# Redesigning a minibinder for a bacterial deacylase

The target is a bacterial Cys-tRNA(Pro)/Cys-tRNA(Cys) deacylase.

Target sequence: MGKKRSTKRAATSAATPAIAACIAAGIPHTVFQFPHSDDHFGEEAALWLGEHHGVEPGRIFKTLVVDLHGKRTGLAVAVVPVTGRLNLKAAAKALGAAKAELADPAAASRSSGYVVGGISPLGQKRALPTVIDSSARDHATVFVSGGRRGLDVELSPVDLAALTGALFADVGER

Starting binder: MELSEKELMLIAYAIIVRQRKILRKRPGDEFSEEIKKRLDKILENFKKKFSPEELNDALKKYLQ

Folding the sequences together gives this model.
């Protein structure tokens, strides 16, 4: 049994809503495929990209869906480095809510149109308020889920924010 | 019930248009002008790929 080899695909094929969004938007992006297992979703990208492409882990971002309460309610998206955790209090403040908590996985899946473990901030089924940890601005490009396990997309943080309507704030805990 | 590549792209258009409205009402990001320029360019790229009729239909269908 062999691991699936990484392929850097041309930007002409839409495999997911996230990739379709990047292609249709005409923004520079690179798609990465990597081996994955059922039980180590976030670590797989960081290990593989670091080992095979020299990618610093701080350039790899995970996507979390949160449930907002108080002044502002409903679902929102937070994008933070895989090397840290989401600061829920900071996320609530950045998004104009009194409180935030991680969303129920089923609700996150229904809202985004993705399966848990492959949720991308890109190409989501619903337009949700989105915050990106400000550390993303320290890099020319960042990596986010491409919309399924074993798939990441590299793009600039400016294009990521443009595609998602995101604001930047200090919402990651290092 | 898989959506075609074209349908996925048109859904993305509708979401981006909605996000543009949200972004316009939330100023104060230090990247704001750069992001707005990129968003305008992104919307131009959609207009190059799809007819005005297709884009308007996508807004009616997916911007809910």
């Amino acid at each position: 049994m062999g691991k699936k080899r990484s392929t850097k695909r041309a930007a002409t094929s839409a495999a997911t809503p996230a990739i379709a969004a990047c292609i249709a938007a005409g923004i520079p992006h690179t798609v990465f495929q990597f081996p994955h297992s059922d039980d180590h979703f976030g670590e797989e990208a960081a290990l593989w990209l670091g080992e095979h492409h020299g990618v610093e882990p701080g350039r790899i971002f995970k996507t979390l869906v949160v449930d907002l309460h108080g002044k502002r309610t409903g679902l929102a998206v937070a994008v933070v480095p895989v090397t840290g955790r989401l600061n829920l209090k900071a996320a609530a403040k950045a998004l104009g809510a009194a409180k935030a908590e991680l969303a129920d996985p089923a609700a996150a899946s229904r809202s985004s149109g993705y399966v848990v473990g492959g949720i991308s901030p890109l190409g989501q089924k619903r337009a949700l308020p989105t915050v990106i940890d400000s550390s993303a601005r320290d890099h020319a490009t960042v990596f986010v889920s491409g919309g399924r396990r074993g798939l990441d997309v590299e793009l600039s943080p400016v294009d990521l924010a443009a595609l998602t309507g995101a604001l930047f704030a200090d919402v990651g805990e290092r | 019930m898989e959506l075609s590549e074209k349908e996925l792209m048109l859904i993305a258009y509708a979401i981006i248009v909605r996000q543009r409205k949200i972004l316009r009402k939330r100023p104060g990001d230090e990247f704001s002008e750069e992001i707005k320029k990129r968003l305008d360019k992104i919307l131009e790229n959609f207009k190059k790929k799809f007819s005005p009729e297709e884009l308007n239909d996508a807004l009616k269908k997916y911007l809910q």

All structures and binding effects described here are predicted by computer, not measured in a laboratory.

## 1. Position 19

Q: What does Q19K do to the starting binder?

A: The predicted effect is negative. In the binder's first helix, Gln19 hydrogen-bonds to the backbone of target Leu128 and Thr164. Lysine still rests against target Thr164 and Gly165 but makes neither bond here, which probably explains the setback.

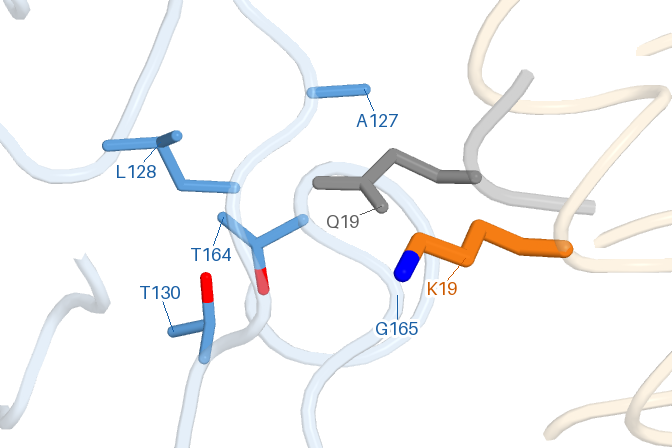
Q19K near target Ala127, Leu128, Thr130, Thr164 and Gly165, with the old side chain gray, the new one orange and target residues blue. The close-ups each come from a single predicted structure, whose polar contacts are dashed; a bond that most other predictions lack is treated as absent in the text.

## 2. Positions 9, 19, 29 and 35

Q: How does M9I/Q19F/D29G/I35T compare with the starting binder?

A: It is far inferior by the score, with no reliable bound structure. Binder Met9 normally covers target Ala20, Ile23 and Ala24, Ile35 covers target Ala161 and Ala162, and Asp29 is peripheral. Phenylalanine also cannot supply the side-chain hydrogen bonds of binder Gln19. Any of these changes could contribute.

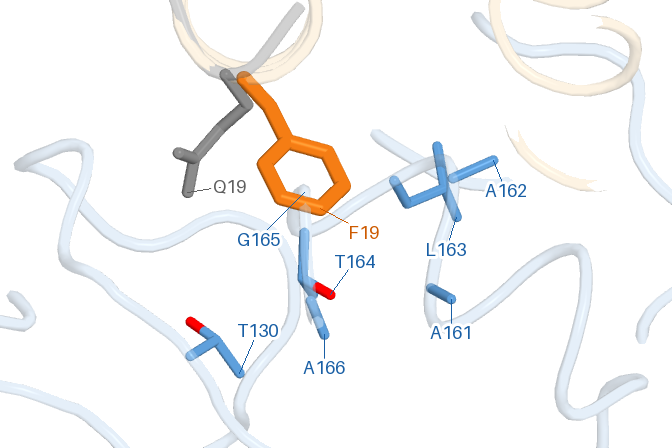
Q19F, overlaid on the earlier pose, near target Thr130 and Ala161 through Ala166.

## 3. Positions 12, 19, 29 and 39

Q: What happens with A12H/Q19L/D29N/L39V?

A: This design is predicted to be harmful to binding. Binder His12 and Val39 retain contact with target Ala21 and Ala162, respectively, while Asn29 makes no lasting contact. Binder Leu19 keeps its packing but cannot hydrogen-bond through its side chain. That is one plausible cost, although contacts also shift elsewhere.

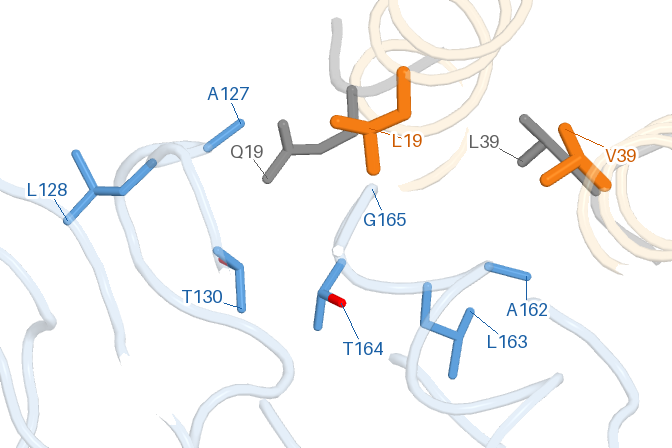
Q19L and L39V near target Ala127, Leu128, Thr130 and Ala162 through Gly165.

## 4. Positions 18, 23, 26 and 34

Q: And R18S/L23Q/R26Q/E34Q?

A: The predicted effect is strongly negative, and the binder's placement becomes uncertain. Originally, binder Arg18, Arg26 and Glu34 lie against target Ala127, Leu167 and Val158, respectively, while binder Leu23 grazes target Ala166. Charged side chains can pack with their carbon stems, so shortening the arginines may sacrifice useful surface, but no change is tested separately.

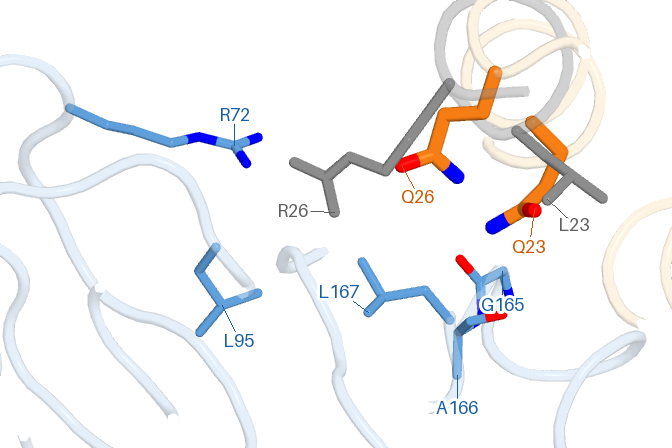
R26Q and L23Q, overlaid on the earlier pose, near target Arg72, Leu95, Gly165, Ala166 and Leu167.

## 5. Position 25

Q: Does K25S make a difference?

A: By the score, it is inferior. Neither residue at this first-helix position steadily touches the target, so direct contacts offer no explanation. Serine favors helices less than lysine does, which might matter. The starting binder remains the best design so far.

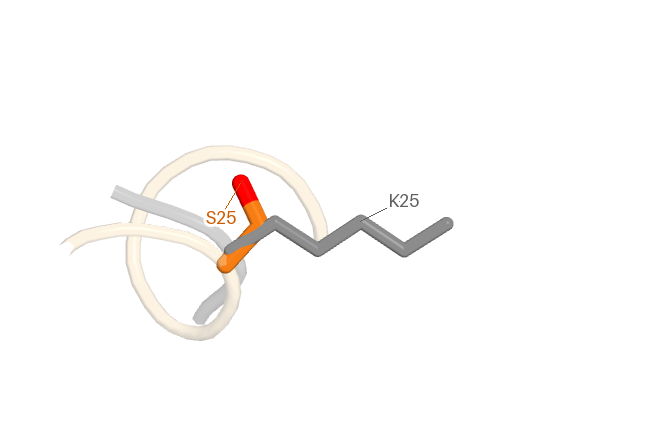
K25S, with no target residue close enough to be drawn.

## 6. Position 8

Q: What comes of L8E?

A: It is predicted to be helpful and is carried forward. Leu8, early in the binder's first helix, touches target Pro17 and Ala20, whereas glutamate touches only Pro17. The contacts do not explain the gain, though this spot may simply suit a polar side chain.

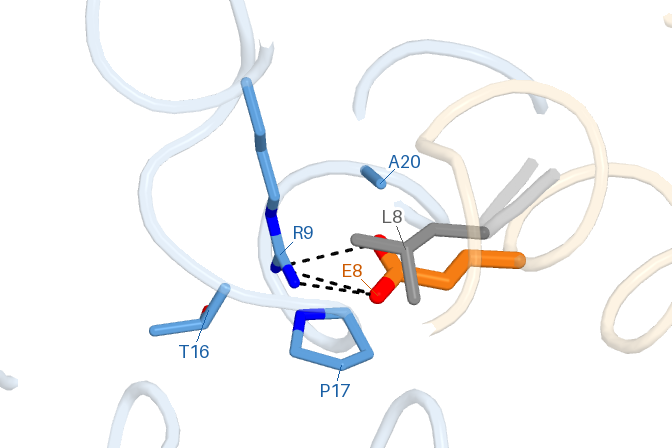
L8E near target Arg9, Thr16, Pro17 and Ala20.

## 7. Positions 2, 9, 11 and 38

Q: How does E2R/M9F/I11V/R38I fare on top of L8E?

A: The predicted effect is strongly negative, with no dependable binding pose. Binder Glu2 and Ile11 have little or no target contact to lose. Likelier causes are the rigid ring replacing binder Met9 and the removal of Arg38, which forms a salt bridge from the second helix to target Asp159.

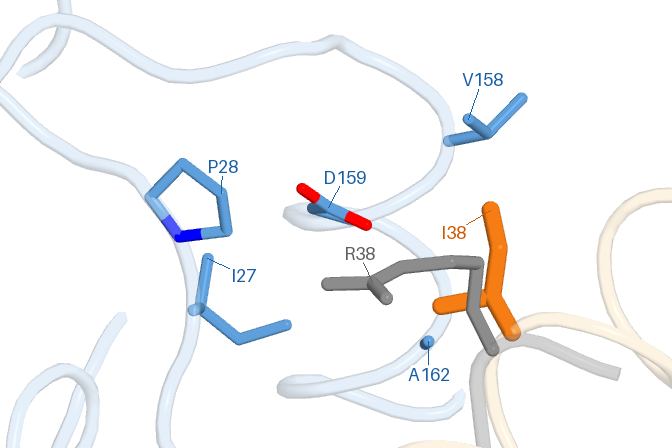
R38I near target Ile27, Pro28, Val158, Asp159 and Ala162.

## 8. Position 19

Q: What does Q19K do with binder Glu8 in place?

A: Here it is predicted to be harmless, about level with the best design so far, and is not kept. In this background, binder Gln19 hydrogen-bonds only to the backbone of target Thr164. Lysine keeps that bond and adds others to the target's Leu128 backbone and Thr130, while binder Leu39 loses contact with target Ala162. The contrast with design 1 suggests that lysine is tolerated when it can make these bonds.

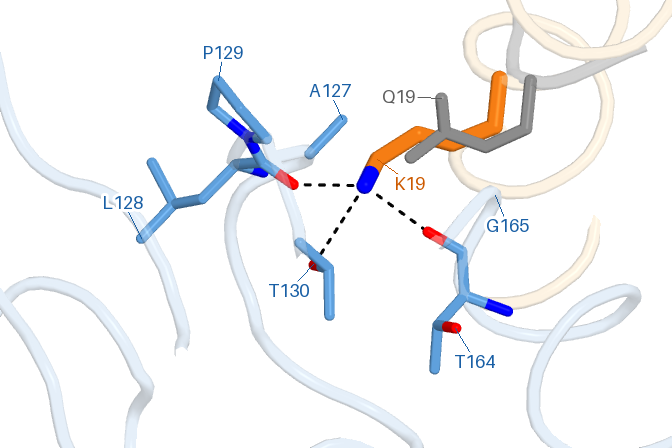
Q19K near target Ala127 through Thr130, Thr164 and Gly165.

## 9. Position 38

Q: What is the effect of R38K?

A: It is predicted to be very harmful, leaving no trustworthy model of the complex. Binder Arg38 lies against target Val158 and pairs with Asp159. Lysine preserves the positive charge, so the site probably also needs arginine's reach or its flat tip, which can donate several hydrogen bonds.

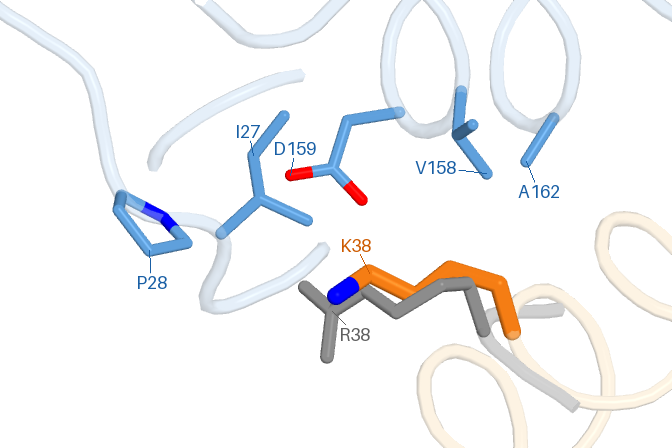
R38K near target Ile27, Pro28, Val158, Asp159 and Ala162.

## 10. Positions 15, 18, 38 and 39

Q: Where does I15L/R18F/R38F/L39S land?

A: It is far inferior by the score, and no convincing pose emerges. The changes affect binder Ile15 and Arg18, beside the target's Arg126–Ala127 loop segment, and binder Leu39, against target Ala162. R38F also removes the partner of target Asp159. Given design 9, that could be enough, though the other changes may add to it.

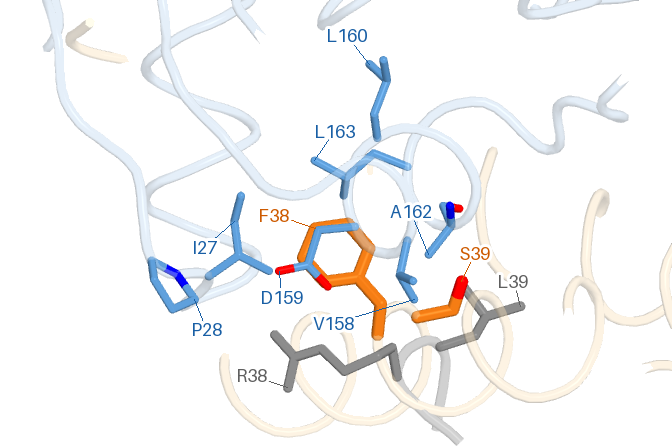
R38F and L39S, overlaid on the earlier pose, near target Ile27, Pro28, Val158 through Leu160, Ala162 and Leu163.

## 11. Positions 2, 5, 18 and 39

Q: What about E2M/E5H/R18V/L39A?

A: The predicted effect is negative. Binder His5 keeps the hydrogen bond that Glu5 makes to the backbone of target Ala14 but loses the bond and packing with Ser13. Binder Ala39 only brushes target Ala162, Val18 still meets target Ala127, and Met2 stays clear of the interface. The thinner contacts at positions 5 and 39 may be responsible.

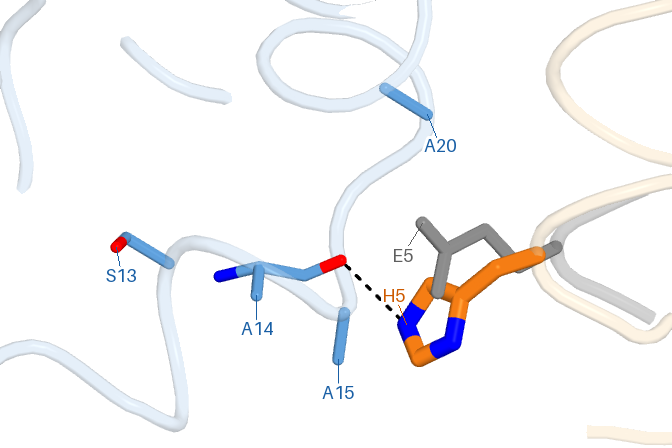
E5H near target Ser13, Ala14, Ala15 and Ala20.

## 12. Position 12

Q: How does the binder respond to A12F?

A: The change is predicted to be very harmful. Binder Ala12 sits against target Ala21, but phenylalanine meets target Leu163 instead. Nearby, binder Glu5 loses its backbone bond to target Ala14, and binder Glu8 and Met9 lose target Pro17 and Ala20, respectively. The large ring likely displaces this end of the helix.

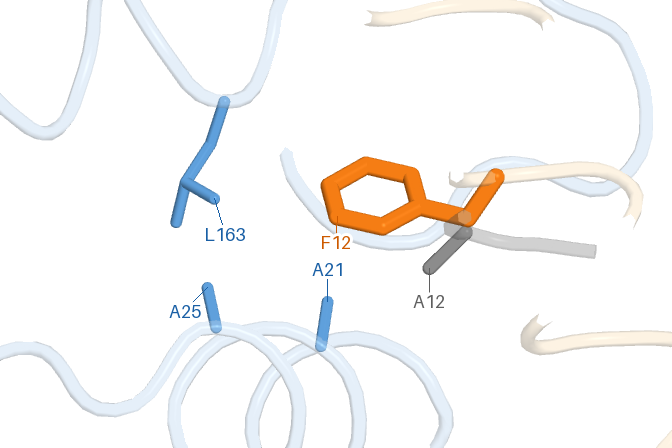
A12F near target Ala21, Ala25 and Leu163.

## 13. Position 42

Q: What follows from I42L?

A: By the score, this design is far inferior. From the binder's second helix, Ile42 touches target Ala25, Ile27 and Leu163. Leucine reaches only Ile27, and the same first-helix contacts disappear as in design 12. Its different branching seems to fit poorly among this design's neighboring side chains.

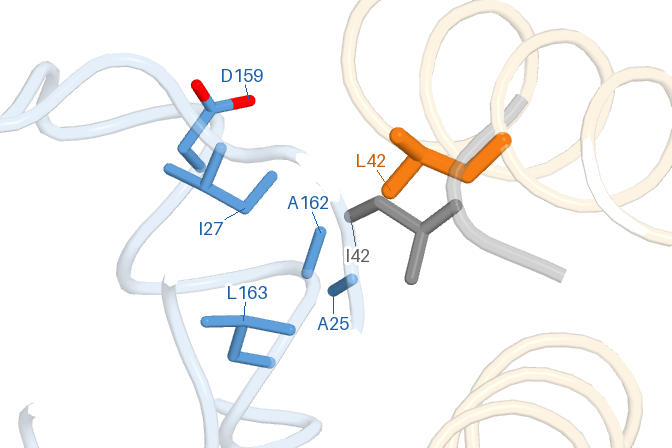
I42L near target Ala25, Ile27, Asp159, Ala162 and Leu163.

## 14. Position 11

Q: What does I11R do?

A: Its predicted effect is positive, making L8E/I11R the best design so far. Binder Ile11 only skims target Gln124 and Lys125, whereas arginine lies against Lys125. Binder Gln19 also gains contact with target Ala127 and regains its bond to the Leu128 backbone, although binder Leu39 loses target Ala162. Since arginine and lysine are both positive, reach is a likelier explanation than charge pairing.

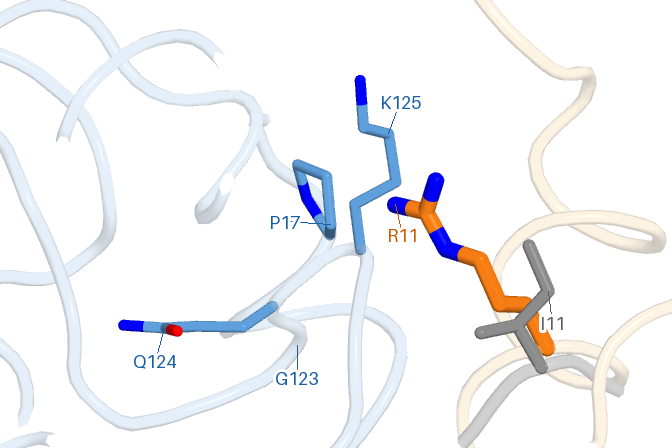
I11R near target Pro17, Gly123, Gln124 and Lys125.

## 15. Position 26

Q: How does R26M compare with the L8E/I11R design?

A: It is predicted to be harmless, with no clear gain, and is not kept. Arg26, in the loop between the binder's helices, hydrogen-bonds to the backbone of target Ala166 and touches Leu167. Methionine merely grazes target Phe168, suggesting that those contacts are dispensable.

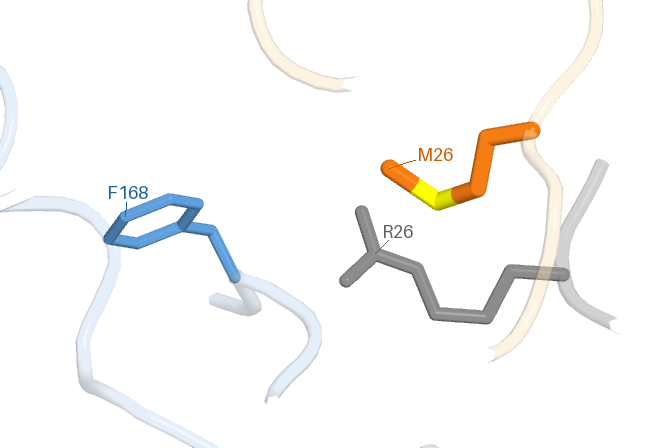
R26M near target Phe168, with the old binder overlaid on the new pose.

## 16. Positions 34, 38, 42 and 45

Q: What is the result of E34V/R38W/I42F/N45D?

A: The predicted effect is strongly negative, with no well-defined complex. All four changes fall on the binder's second helix, where Glu34 touches target Val158 and Asn45 bonds to the backbone of target Ala25. Tryptophan cannot form the salt bridge to target Asp159, and phenylalanine may crowd target Ala25, Ile27 and Leu163. Their separate costs are unknown.

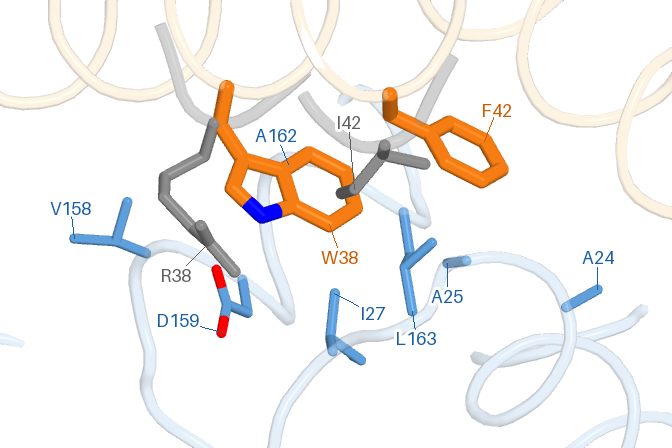
R38W and I42F near target Ala24, Ala25, Ile27, Val158, Asp159, Ala162 and Leu163.

## 17. Position 11

Q: How does R11F perform?

A: It is far inferior by the score. Phenylalanine still touches target Lys125, and binder Leu39 recovers target Ala162. However, binder Ile15 loses target Arg126, and binder Gln19 loses target Ala127 and its bond to Leu128. A flexible, polar side chain apparently seats the helix along this loop better than a rigid ring.

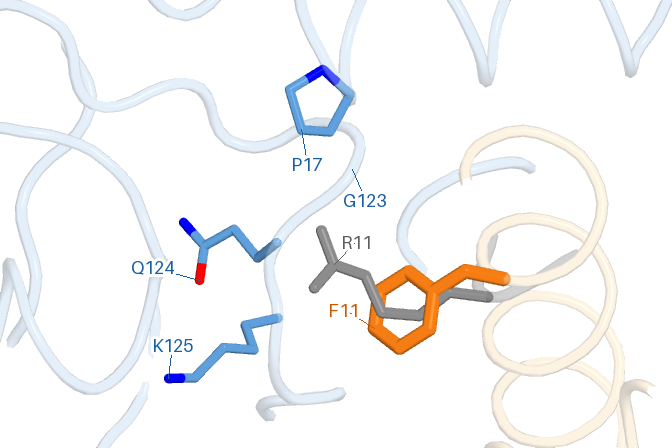
R11F near target Pro17, Gly123, Gln124 and Lys125.

## 18. Positions 16, 19, 26 and 42

Q: What happens with I16L/Q19K/R26M/I42L?

A: This design is superior by the score, and all four changes are kept. Binder Leu16 preserves contact with target Leu163, and Met26 touches target Leu167 but gives up the bond to Ala166. Binder Lys19 keeps both backbone bonds and adds one to target Thr130. Binder Leu42 now covers target Ala25, Ile27, Ala162 and Leu163, unlike in design 13. Because binder positions 16 and 42 both touch target Leu163, the two leucines may fit as a pair, but no design tests that alone.

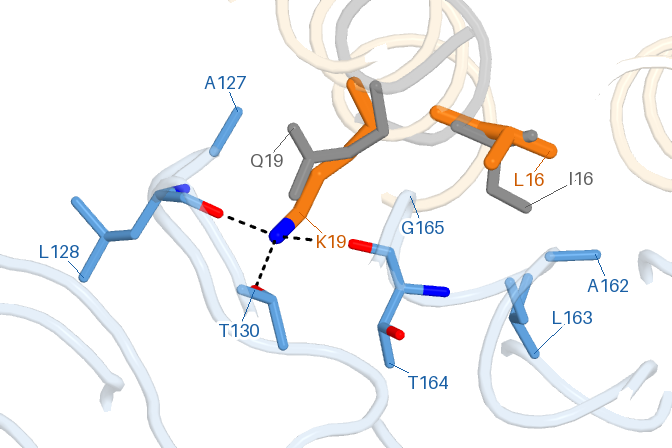
Q19K and I16L near target Ala127, Leu128, Thr130 and Ala162 through Gly165.

## What this target wants

The best design overall carries L8E/I11R/I16L/Q19K/R26M/I42L. It is far superior to the starting binder by the score, and its interface is predicted with confidence.

Final binder: MELSEKEEMLRAYAILVRKRKILRKMPGDEFSEEIKKRLDKLLENFKKKFSPEELNDALKKYLQ

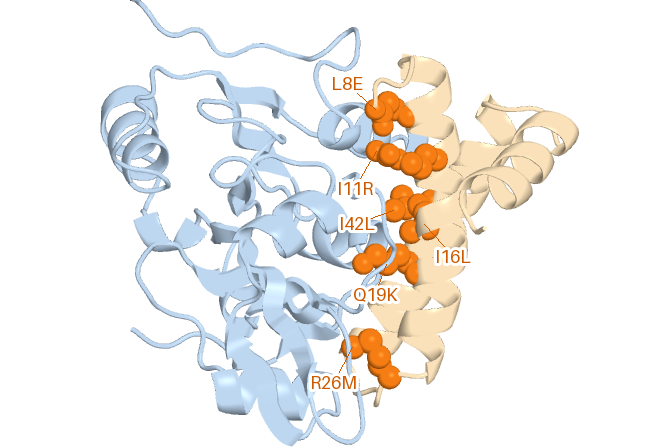
The final complex, with the target pale blue, the binder pale orange and side chains that differ from the start as orange spheres.

The predictions favor a snug nonpolar core. Binder Met9, Ala12 and Phe46 cover the target helix from Ala20 to Ala25, while binder Leu16, Ile35, Leu39 and Leu42 meet the target's Ala161–Leu163 stretch. A small residue suits binder position 12, and the choice between leucine and isoleucine at 42 depends on the rest of the design.

Around that core, the predictions favor polar side chains. The clearest case is binder Arg38 opposite target Asp159. Binder position 19 suits a hydrogen-bond donor, glutamine or a well-placed lysine, that reaches the backbone of target Leu128 and Thr164. Binder Glu8 is favored beside target Pro17, and Arg11 beside target Lys125. Binder Glu5 and Asn45 add backbone bonds to target Ala14 and Ala25, though neither is tested alone, and position 26 accepts arginine or methionine.

The predictions argue against phenylalanine at binder positions 11 and 12, serine at 25, and replacing Arg38, even with lysine.